# Fitting a nanobody to a patchwork of charge, backbone and hydrocarbon

How does a binder grip a surface where acidic side chains, exposed backbone and small greasy patches lie side by side? Every polar group it covers gives up water and needs a new partner, while the nonpolar patches call for a close fit. That was the problem posed by a largely helical site on a C_GCAxxG_C_C family protein from Thermodesulfobacteriota.

The target sequence: MVEATTSVDRFLNGYGCSQAILTHFCEQFDMDQLTALKISSAFPAGMQMAGICGAVTGAYMVLGLNFADQESCHSAGRTQVYEAVAEFTQRFRECHNTLDCKELLGCNIMTAEGKATADQENLFKTVCPTFVEDATRILQEMMASPGKPDKTLEVKS

The starting nanobody (VHH): QVQLVESGGGLVQAGGSLRLSCTASGRTSSIMLIAWFRQAPGKERDRVSAINWNFGTTWYHDSVKGRFTISRDNAKNTVYLQMNSLKPEDTAVYYCAALGRGRRPNNPEDFYWGQGTQVTVSS

Predicted structure:
Amino acid sequence: MVEATTSVDRFLNGYGCSQAILTHFCEQFDMDQLTALKISSAFPAGMQMAGICGAVTGAYMVLGLNFADQESCHSAGRTQVYEAVAEFTQRFRECHNTLDCKELLGCNIMTAEGKATADQENLFKTVCPTFVEDATRILQEMMASPGKPDKTLEVKS
Amino acid sequence: QVQLVESGGGLVQAGGSLRLSCTASGRTSSIMLIAWFRQAPGKERDRVSAINWNFGTTWYHDSVKGRFTISRDNAKNTVYLQMNSLKPEDTAVYYCAALGRGRRPNNPEDFYWGQGTQVTVSS
């Protein structure tokens, strides 16, 4: 699975973190590139509030695509998705301690001071690729785990 | 648990070149970023250049752009700083520093530091 344009390559070519991740995975779920790009466009920069990192929110969209089905319209039918969210969240925290954009970067990029700090040190280019890389790797591992059902065959019910 | 060893410092004439090396060992898979800092006598330690460990994206302070080049050799776990067109004001102790996953990029306390190597540029 290294022949397709990687999520990190997309990110480095101008995609937001969430866009880079969702567009990397979307076609295996019969979602076209433009739809994925549009849906994920509001989530970069911690949802435009320096909140949850776009690599994480992009990953959550992929978890929904992989683990949800028609029964997920009911709260009882969302259990599998919520368990996947908890697992991804735990593994990302093991790598990075937090999901929060301003904690990951050490500054709040929605303020003039925080944005200047990120620009002065080029944090979006020198640091953020690692968040996109790790989120993508965790997703790949979760969807390919031995002993779990093939989620691709179950997603399009 | 990341160790860094610098080499390549020394005395050079103005206009000359030096190449610094920084070799990482230990838990190198945890590294996000390698940066070079320098500290001239009586001055604070300033960031000079940085490179993302896995993807090779770079940053340079304006005072060194066009003269310094940061690069990496992943097979050797080594980062280089090629310093060309050196000036007396480049005289400093140069430090290699690594930022691991889970650490803050704008906080010097969060880096693992090498021992430093002296660069002296005579006029």

All structures and outcomes here were computed from models of the interface, and none was measured. Each variant was built on the best design so far, the incumbent, and compared with it. Numbering runs sequentially along each chain rather than following an antibody scheme, and swaps always refer to the binder.

## 1. Asn54→Asp

Asn54, in CDR2, hydrogen-bonded to the target's Glu133. With Asp there, the binder was predicted to bind more strongly and became the incumbent.

Asp54 only grazed the target's Val2, while the binder's Arg101 lost its salt bridge to Glu133 and its packing on Asp134. These contacts do not explain the gain.

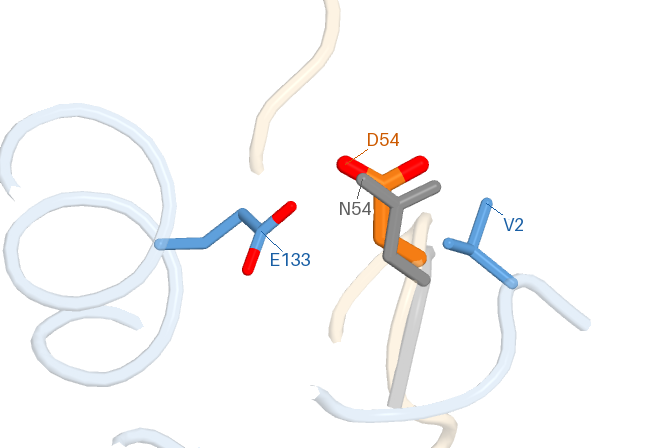
Asn54→Asp near Val2 and Glu133, with the old side chain gray, the new one orange and target residues blue. In every panel, a dashed line is a polar contact in that particular model; the text goes by what most predictions agree on, which may be fewer bonds.

## 2. Arg101→Leu

Arg101, in CDR3, lay against the target's His96 and Thr130 and formed a salt bridge with Asp134. After the swap to Leu, the binder was expected to bind far more loosely.

No reliable pose emerged. Leucine cannot pair with a carboxylate, so the loss may reflect a missing charge anchor.

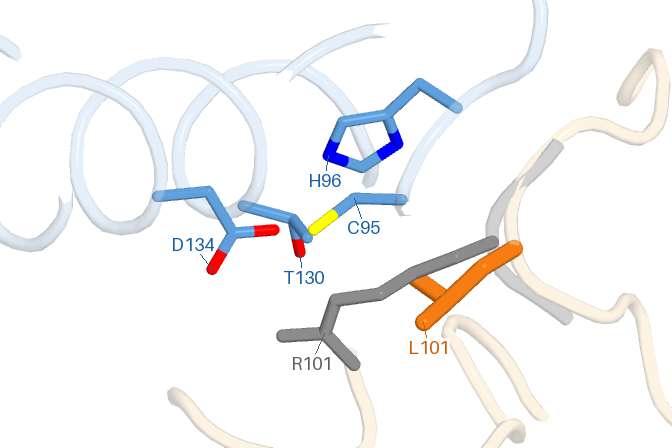
Arg101→Leu among the target's His96, Thr130 and Asp134.

## 3. Phe55→Tyr

Phe55, in CDR2, rested on the target's Ala4, Val8, Pro129 and Glu133. The binder carrying Tyr underperformed the incumbent in predicted binding.

Tyr55 gained a hydrogen bond to Glu133 but left Ala4 and Pro129. On this mostly nonpolar patch, the new bond may not have repaid the cost of stripping water from a hydroxyl.

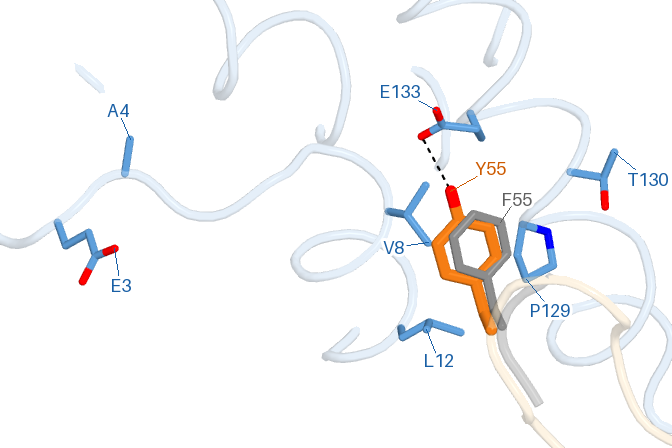
Phe55→Tyr with the target's Ala4, Val8, Pro129 and Glu133.

## 4. Asp54→Thr

Asp54 made only glancing contact with the target's Val2. Judged against the incumbent, Thr diminished the modelled binding.

Thr54 just brushed Glu133. Its branched shape may have suited the loop poorly, but such sparse contacts settle little.

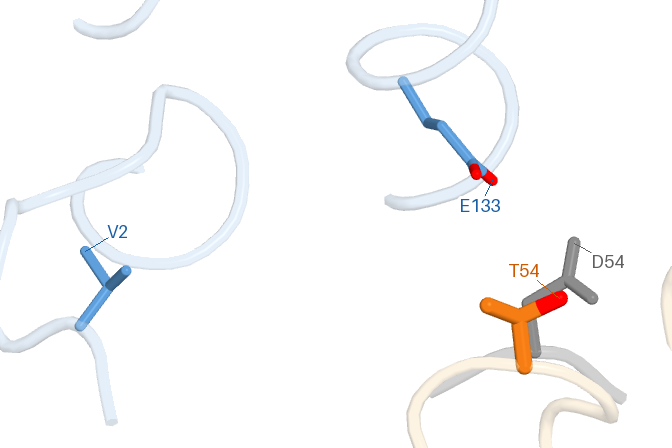
Asp54→Thr near the target's Val2 and Glu133.

## 5. Arg103→Gly and Arg104→Gln

In CDR3, Arg103 skimmed the target's Leu104, and Arg104 leaned on its Gly106. Scoring the pair suggested better predicted binding, and both swaps entered the incumbent.

Gly103 still skimmed Leu104. Gln104 kept the Gly106 contact and added a hydrogen bond to the backbone of the target's Glu103. That bond may have helped, as may shedding long, charged side chains that formed no salt bridges with the target, but the swaps were not tested separately.

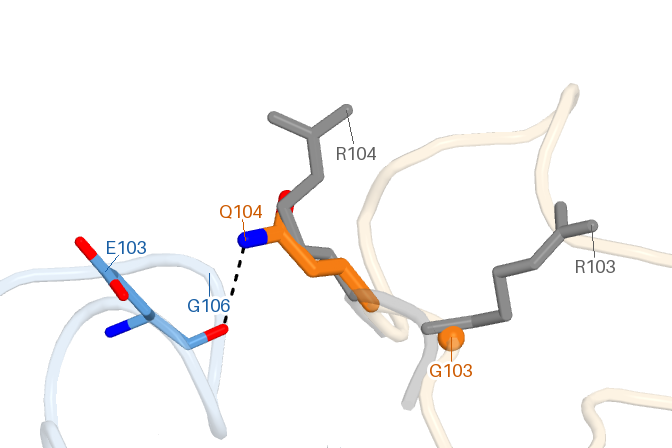
Arg103→Gly and Arg104→Gln beside the target's Glu103 and Gly106.

## 6. Asp54→Ser

In the new incumbent, Asp54 sat against the target's Val2. With Ser, the binder was predicted to bind about as strongly, and Asp stayed.

Ser54 hardly reached Glu133. Elsewhere, the binder's Arg101 regained its salt bridge to Glu133 and Gln104 packed against the target's Glu103, while the binder's Asn74 left Met1. Position 54 apparently did not require a negative charge.

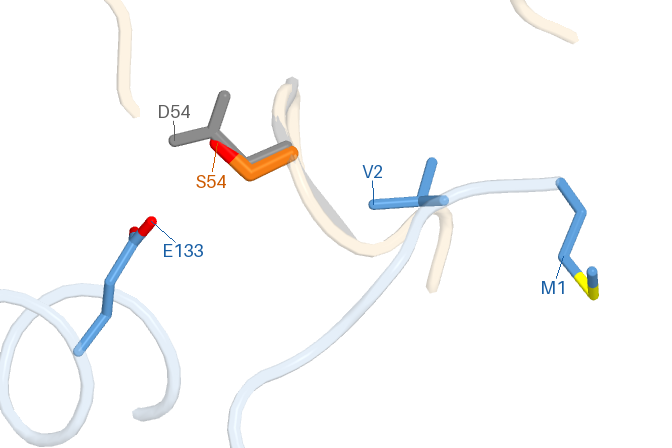
Asp54→Ser near the target's Met1, Val2 and Glu133.

## 7. Phe55→Tyr and Gly102→Tyr

Phe55 covered the target's Ala4, Val8, Pro129 and Glu133, while Gly102 in CDR3 used its backbone to hydrogen-bond with the Cys95 backbone and Asn97. After both swaps, the binder was expected to bind much more loosely.

Tyr55 kept the packing and bonded to Glu133. Tyr102 traded glycine's bonds for one to the target's Arg93 backbone and spread across Glu94 through Asn97. Tyr55 had already been unfavorable alone, but these plentiful contacts do not explain the size of the drop.

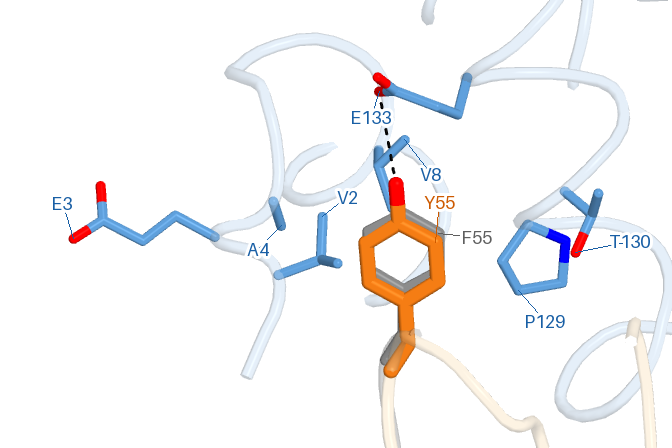
Phe55→Tyr in the double variant, with the target's Ala4, Val8, Pro129 and Glu133.

## 8. Arg101→Glu

Arg101 paired with the target's Asp134 and touched His96 and Thr130. The binder carrying Glu fell far short of the incumbent in predicted binding.

It could not be placed with confidence. A carboxylate here would probably repel Asp134, and the similar result with leucine suggests that losing arginine was costly in itself.

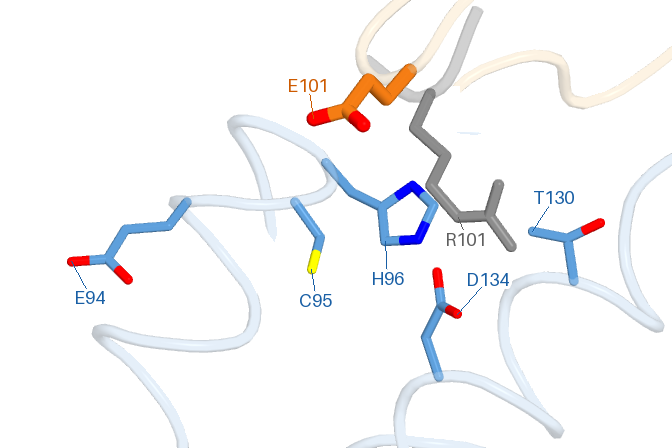
Arg101→Glu laid onto the earlier design's pose, near the target's His96, Thr130 and Asp134.

## 9. Thr57→Arg and Trp59→Leu

In CDR2, Thr57 touched the target's Leu12 and Lys125 and hydrogen-bonded to the Lys125 backbone. Trp59 lay along Gln120, Glu121 and Asn122, bonding to the Gln120 backbone. Against the incumbent, the pair weakened the modelled binding.

Neither backbone bond survived, and Arg57 brought a positive charge close to Lys125. Leu59 retained only Glu121 and Asn122. Repulsion and lost bonds were both plausible causes.

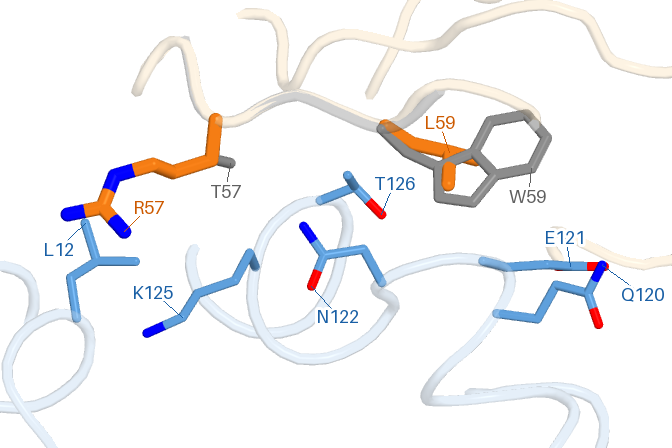
Thr57→Arg and Trp59→Leu with the target's Leu12, Gln120, Glu121, Asn122 and Lys125.

## 10. Trp59→Asn

This swap replaced the large ring that bonded to the target's Gln120 backbone and covered Gln120 through Asn122. Scoring suggested essentially unchanged predicted binding, so Trp remained.

Asn59 preserved the bond and still touched Glu121 and Asn122. An amide NH can stand in for an indole NH, which suggests that donating a hydrogen bond mattered more here than bulk.

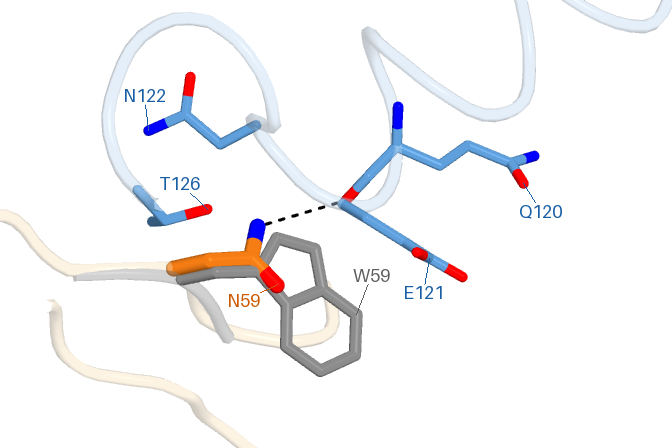
Trp59→Asn beside the target's Gln120, Glu121 and Asn122.

## 11. Leu33→Gln

Leu33, in CDR1, nestled against the target's Thr126. With Gln, the binder was predicted to bind far more weakly.

Its position on the target was uncertain. A polar amide may have been poorly satisfied in this spot, or leucine may have been supporting the binder's own loops.

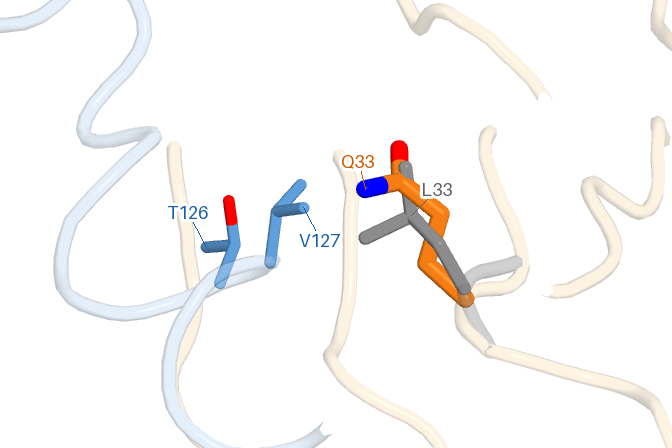
Leu33→Gln laid onto the earlier design's pose, near the target's Thr126 and Val127.

## 12. Met32→Tyr and Gly102→Ala

Met32, in CDR1, rested on the target's Val127 and Thr130, and Gly102 bonded to Cys95 and Asn97. After these swaps, the binder was expected to bind much more loosely.

Tyr32 touched the same residues as Met, while Ala102 kept the Cys95 bond but lost Asn97. The binder also lost contact with the target's Met1, Val2 and Ala4. Added bulk may have shifted its seating, though neither swap could be singled out.

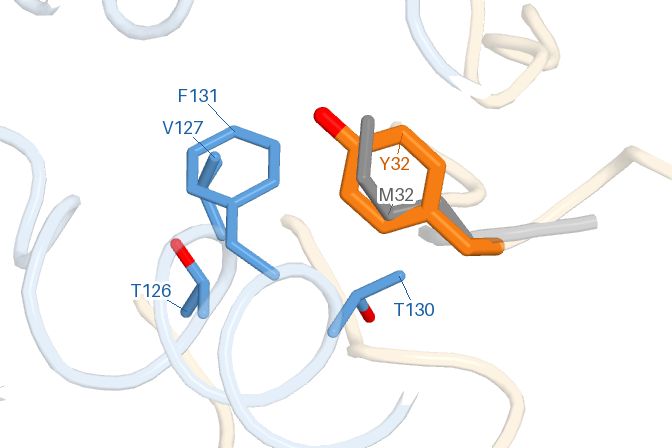
Met32→Tyr in the double variant, with the target's Val127 and Thr130.

## 13. Met32→Ile and Asn106→Thr

Met32 contacted the target's Val127 and Thr130. The binder's Asn106, in CDR3, lay on the target's Gly106 and hydrogen-bonded to its backbone. The binder carrying both swaps outperformed the incumbent in predicted binding and replaced it.

Ile32 kept methionine's partners. Thr106 bonded to the target backbone at Leu105 as well as Gly106, and reached Cys107. Elsewhere, the binder's Arg47 packed against Glu121, while Leu33 left Thr126 and Arg101 left Thr130. Better backbone pairing or a less flexible side chain at 32 could have contributed, so the credit belongs to the pair.

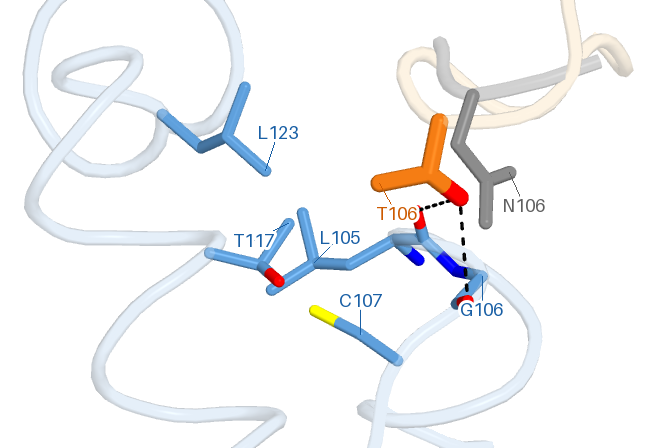
Asn106→Thr in the double variant, beside the target's Leu105, Gly106 and Cys107.

## 14. Gly102→Tyr

Gly102 still held the target's Cys95 and Asn97 through its backbone. Judged against the incumbent, Tyr alone left modelled binding about the same, and Gly was retained.

Tyr102 bonded instead to the target's Arg93 and Glu94 backbones and lay across Glu94 through Asn97. The binder's Arg101 added a backbone bond to His96. New contacts seemingly offset the lost ones, which points toward Tyr55 or the combination in variant 7, although that background differed.

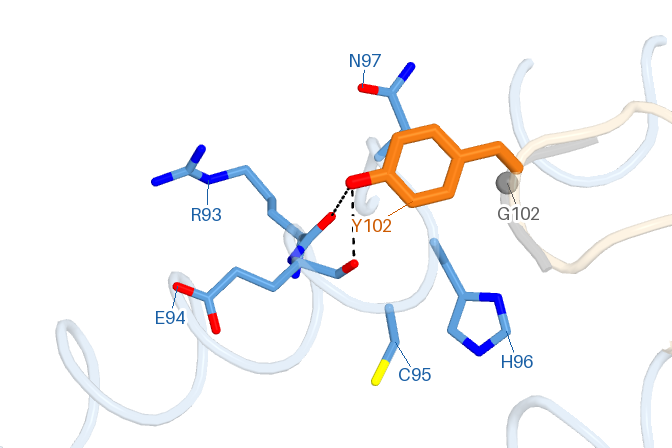
Gly102→Tyr along the target's Arg93 through Asn97.

## 15. Ile32→Tyr

Ile32 sat on the target's Val127 and Thr130. Scoring Tyr in its place suggested poorer predicted binding.

The ring touched the same residues, but the binder's Thr106 lost the target's Cys107, even as Leu33 and Arg101 recovered some packing. An aliphatic side chain probably fitted this patch better, consistent with variant 12.

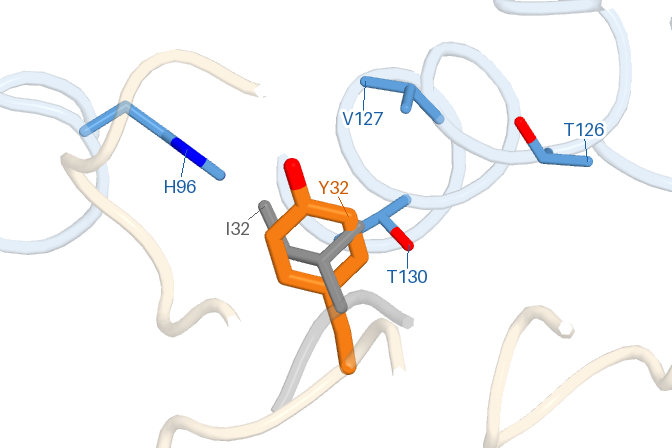
Ile32→Tyr against the target's Val127 and Thr130.

## 16. Asn52→Pro and Gly102→Asp

Asn52, in CDR2, lay against the target's Thr126 and hydrogen-bonded to its backbone and to Thr130. Gly102 bonded to Cys95 and Asn97. With both replaced, the binder was predicted to bind far more weakly.

No dependable pose was found. Proline cannot reproduce asparagine's side-chain bonds and may have distorted the loop, while Asp102 added negative charge near an acidic surface. Either could have been responsible.

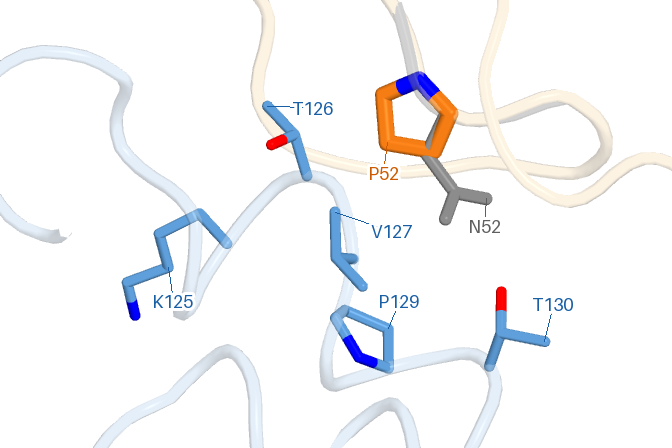
Asn52→Pro in the double variant, laid onto the earlier design's pose near the target's Thr126 and Thr130.

## 17. Phe55→Tyr and Thr57→Trp

Phe55 covered the target's Val8, Pro129 and Glu133, while Thr57 touched Leu12 and Lys125 and bonded to the latter's backbone. After the swaps, the binder was expected to bind much more loosely.

Tyr55 again bonded to Glu133 and also reached Val2 and Ala4. Trp57 kept threonine's packing without its bond, and the binder's Asn52 lost its bond to Thr130. Broader contact apparently could not compensate, though each swap's share was unclear.

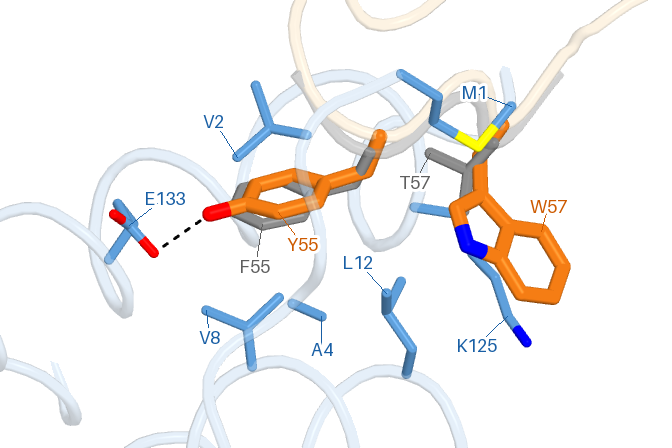
Phe55→Tyr and Thr57→Trp with the target's Val8, Leu12, Lys125 and Glu133.

## 18. Phe55→Ile and Arg101→Tyr

Phe55 rested on the target's Val8, Pro129 and Glu133, and Arg101 touched His96 and paired with Asp134. The binder carrying both swaps trailed the incumbent badly in predicted binding.

Ile55 kept the same partners, whereas Tyr101 touched only Cys95 and the salt bridge was gone. Earlier swaps at 101 make the loss of arginine the likelier cause, but Ile55 was never tested alone.

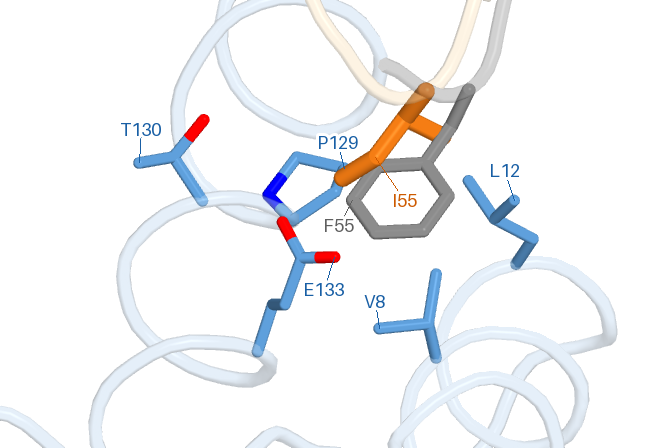
Phe55→Ile in the double variant, with the target's Val8, Pro129 and Glu133.

## The resulting design

The best design was variant 13, carrying Met32→Ile, Asn54→Asp, Arg103→Gly, Arg104→Gln and Asn106→Thr. It was predicted to bind far better than the starting nanobody, with a confidently modelled interface.

Its sequence: QVQLVESGGGLVQAGGSLRLSCTASGRTSSIILIAWFRQAPGKERDRVSAINWDFGTTWYHDSVKGRFTISRDNAKNTVYLQMNSLKPEDTAVYYCAALGRGGQPTNPEDFYWGQGTQVTVSS

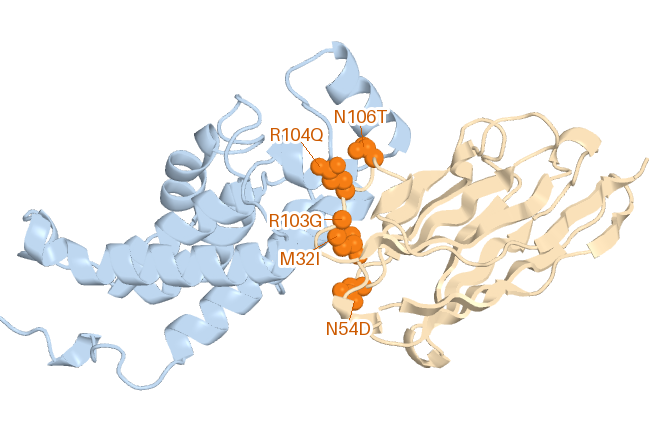
The final complex, with the target pale blue, the binder pale orange and side chains that differ from the start as orange spheres.

## What this target wants

The predictions favored Arg at binder position 101, paired with the target's Asp134. Every variant that replaced it fared far worse. They also favored hydrocarbon side chains on the less polar patches: Phe55 over the target's Val8 and Pro129, an aliphatic residue such as Ile32 over Val127 and Thr130, and Leu33 near Thr126.

Much of the remaining modelled grip came from hydrogen bonds to the target's backbone: binder Asn52 to Thr126, Thr57 to Lys125, Trp59 or Asn59 to Gln120, Gln104 to Glu103, and Thr106 to Leu105 and Gly106. Most of these were changed only in pairs, so their individual worth is uncertain. The binder's Arg47 salt bridge to Glu121 and Pro105 packing on Leu105, Leu123 and Val127 went untested.

There was some latitude at binder position 102, which accepted Gly or Tyr, and at 54, where Asp or Ser served despite Asp ending up near the like-charged Glu133. The predictions argued against Tyr at 32 or 55, Gln at 33, Asn or Thr at 54 and, less certainly, Pro at 52 or bulky residues at 57.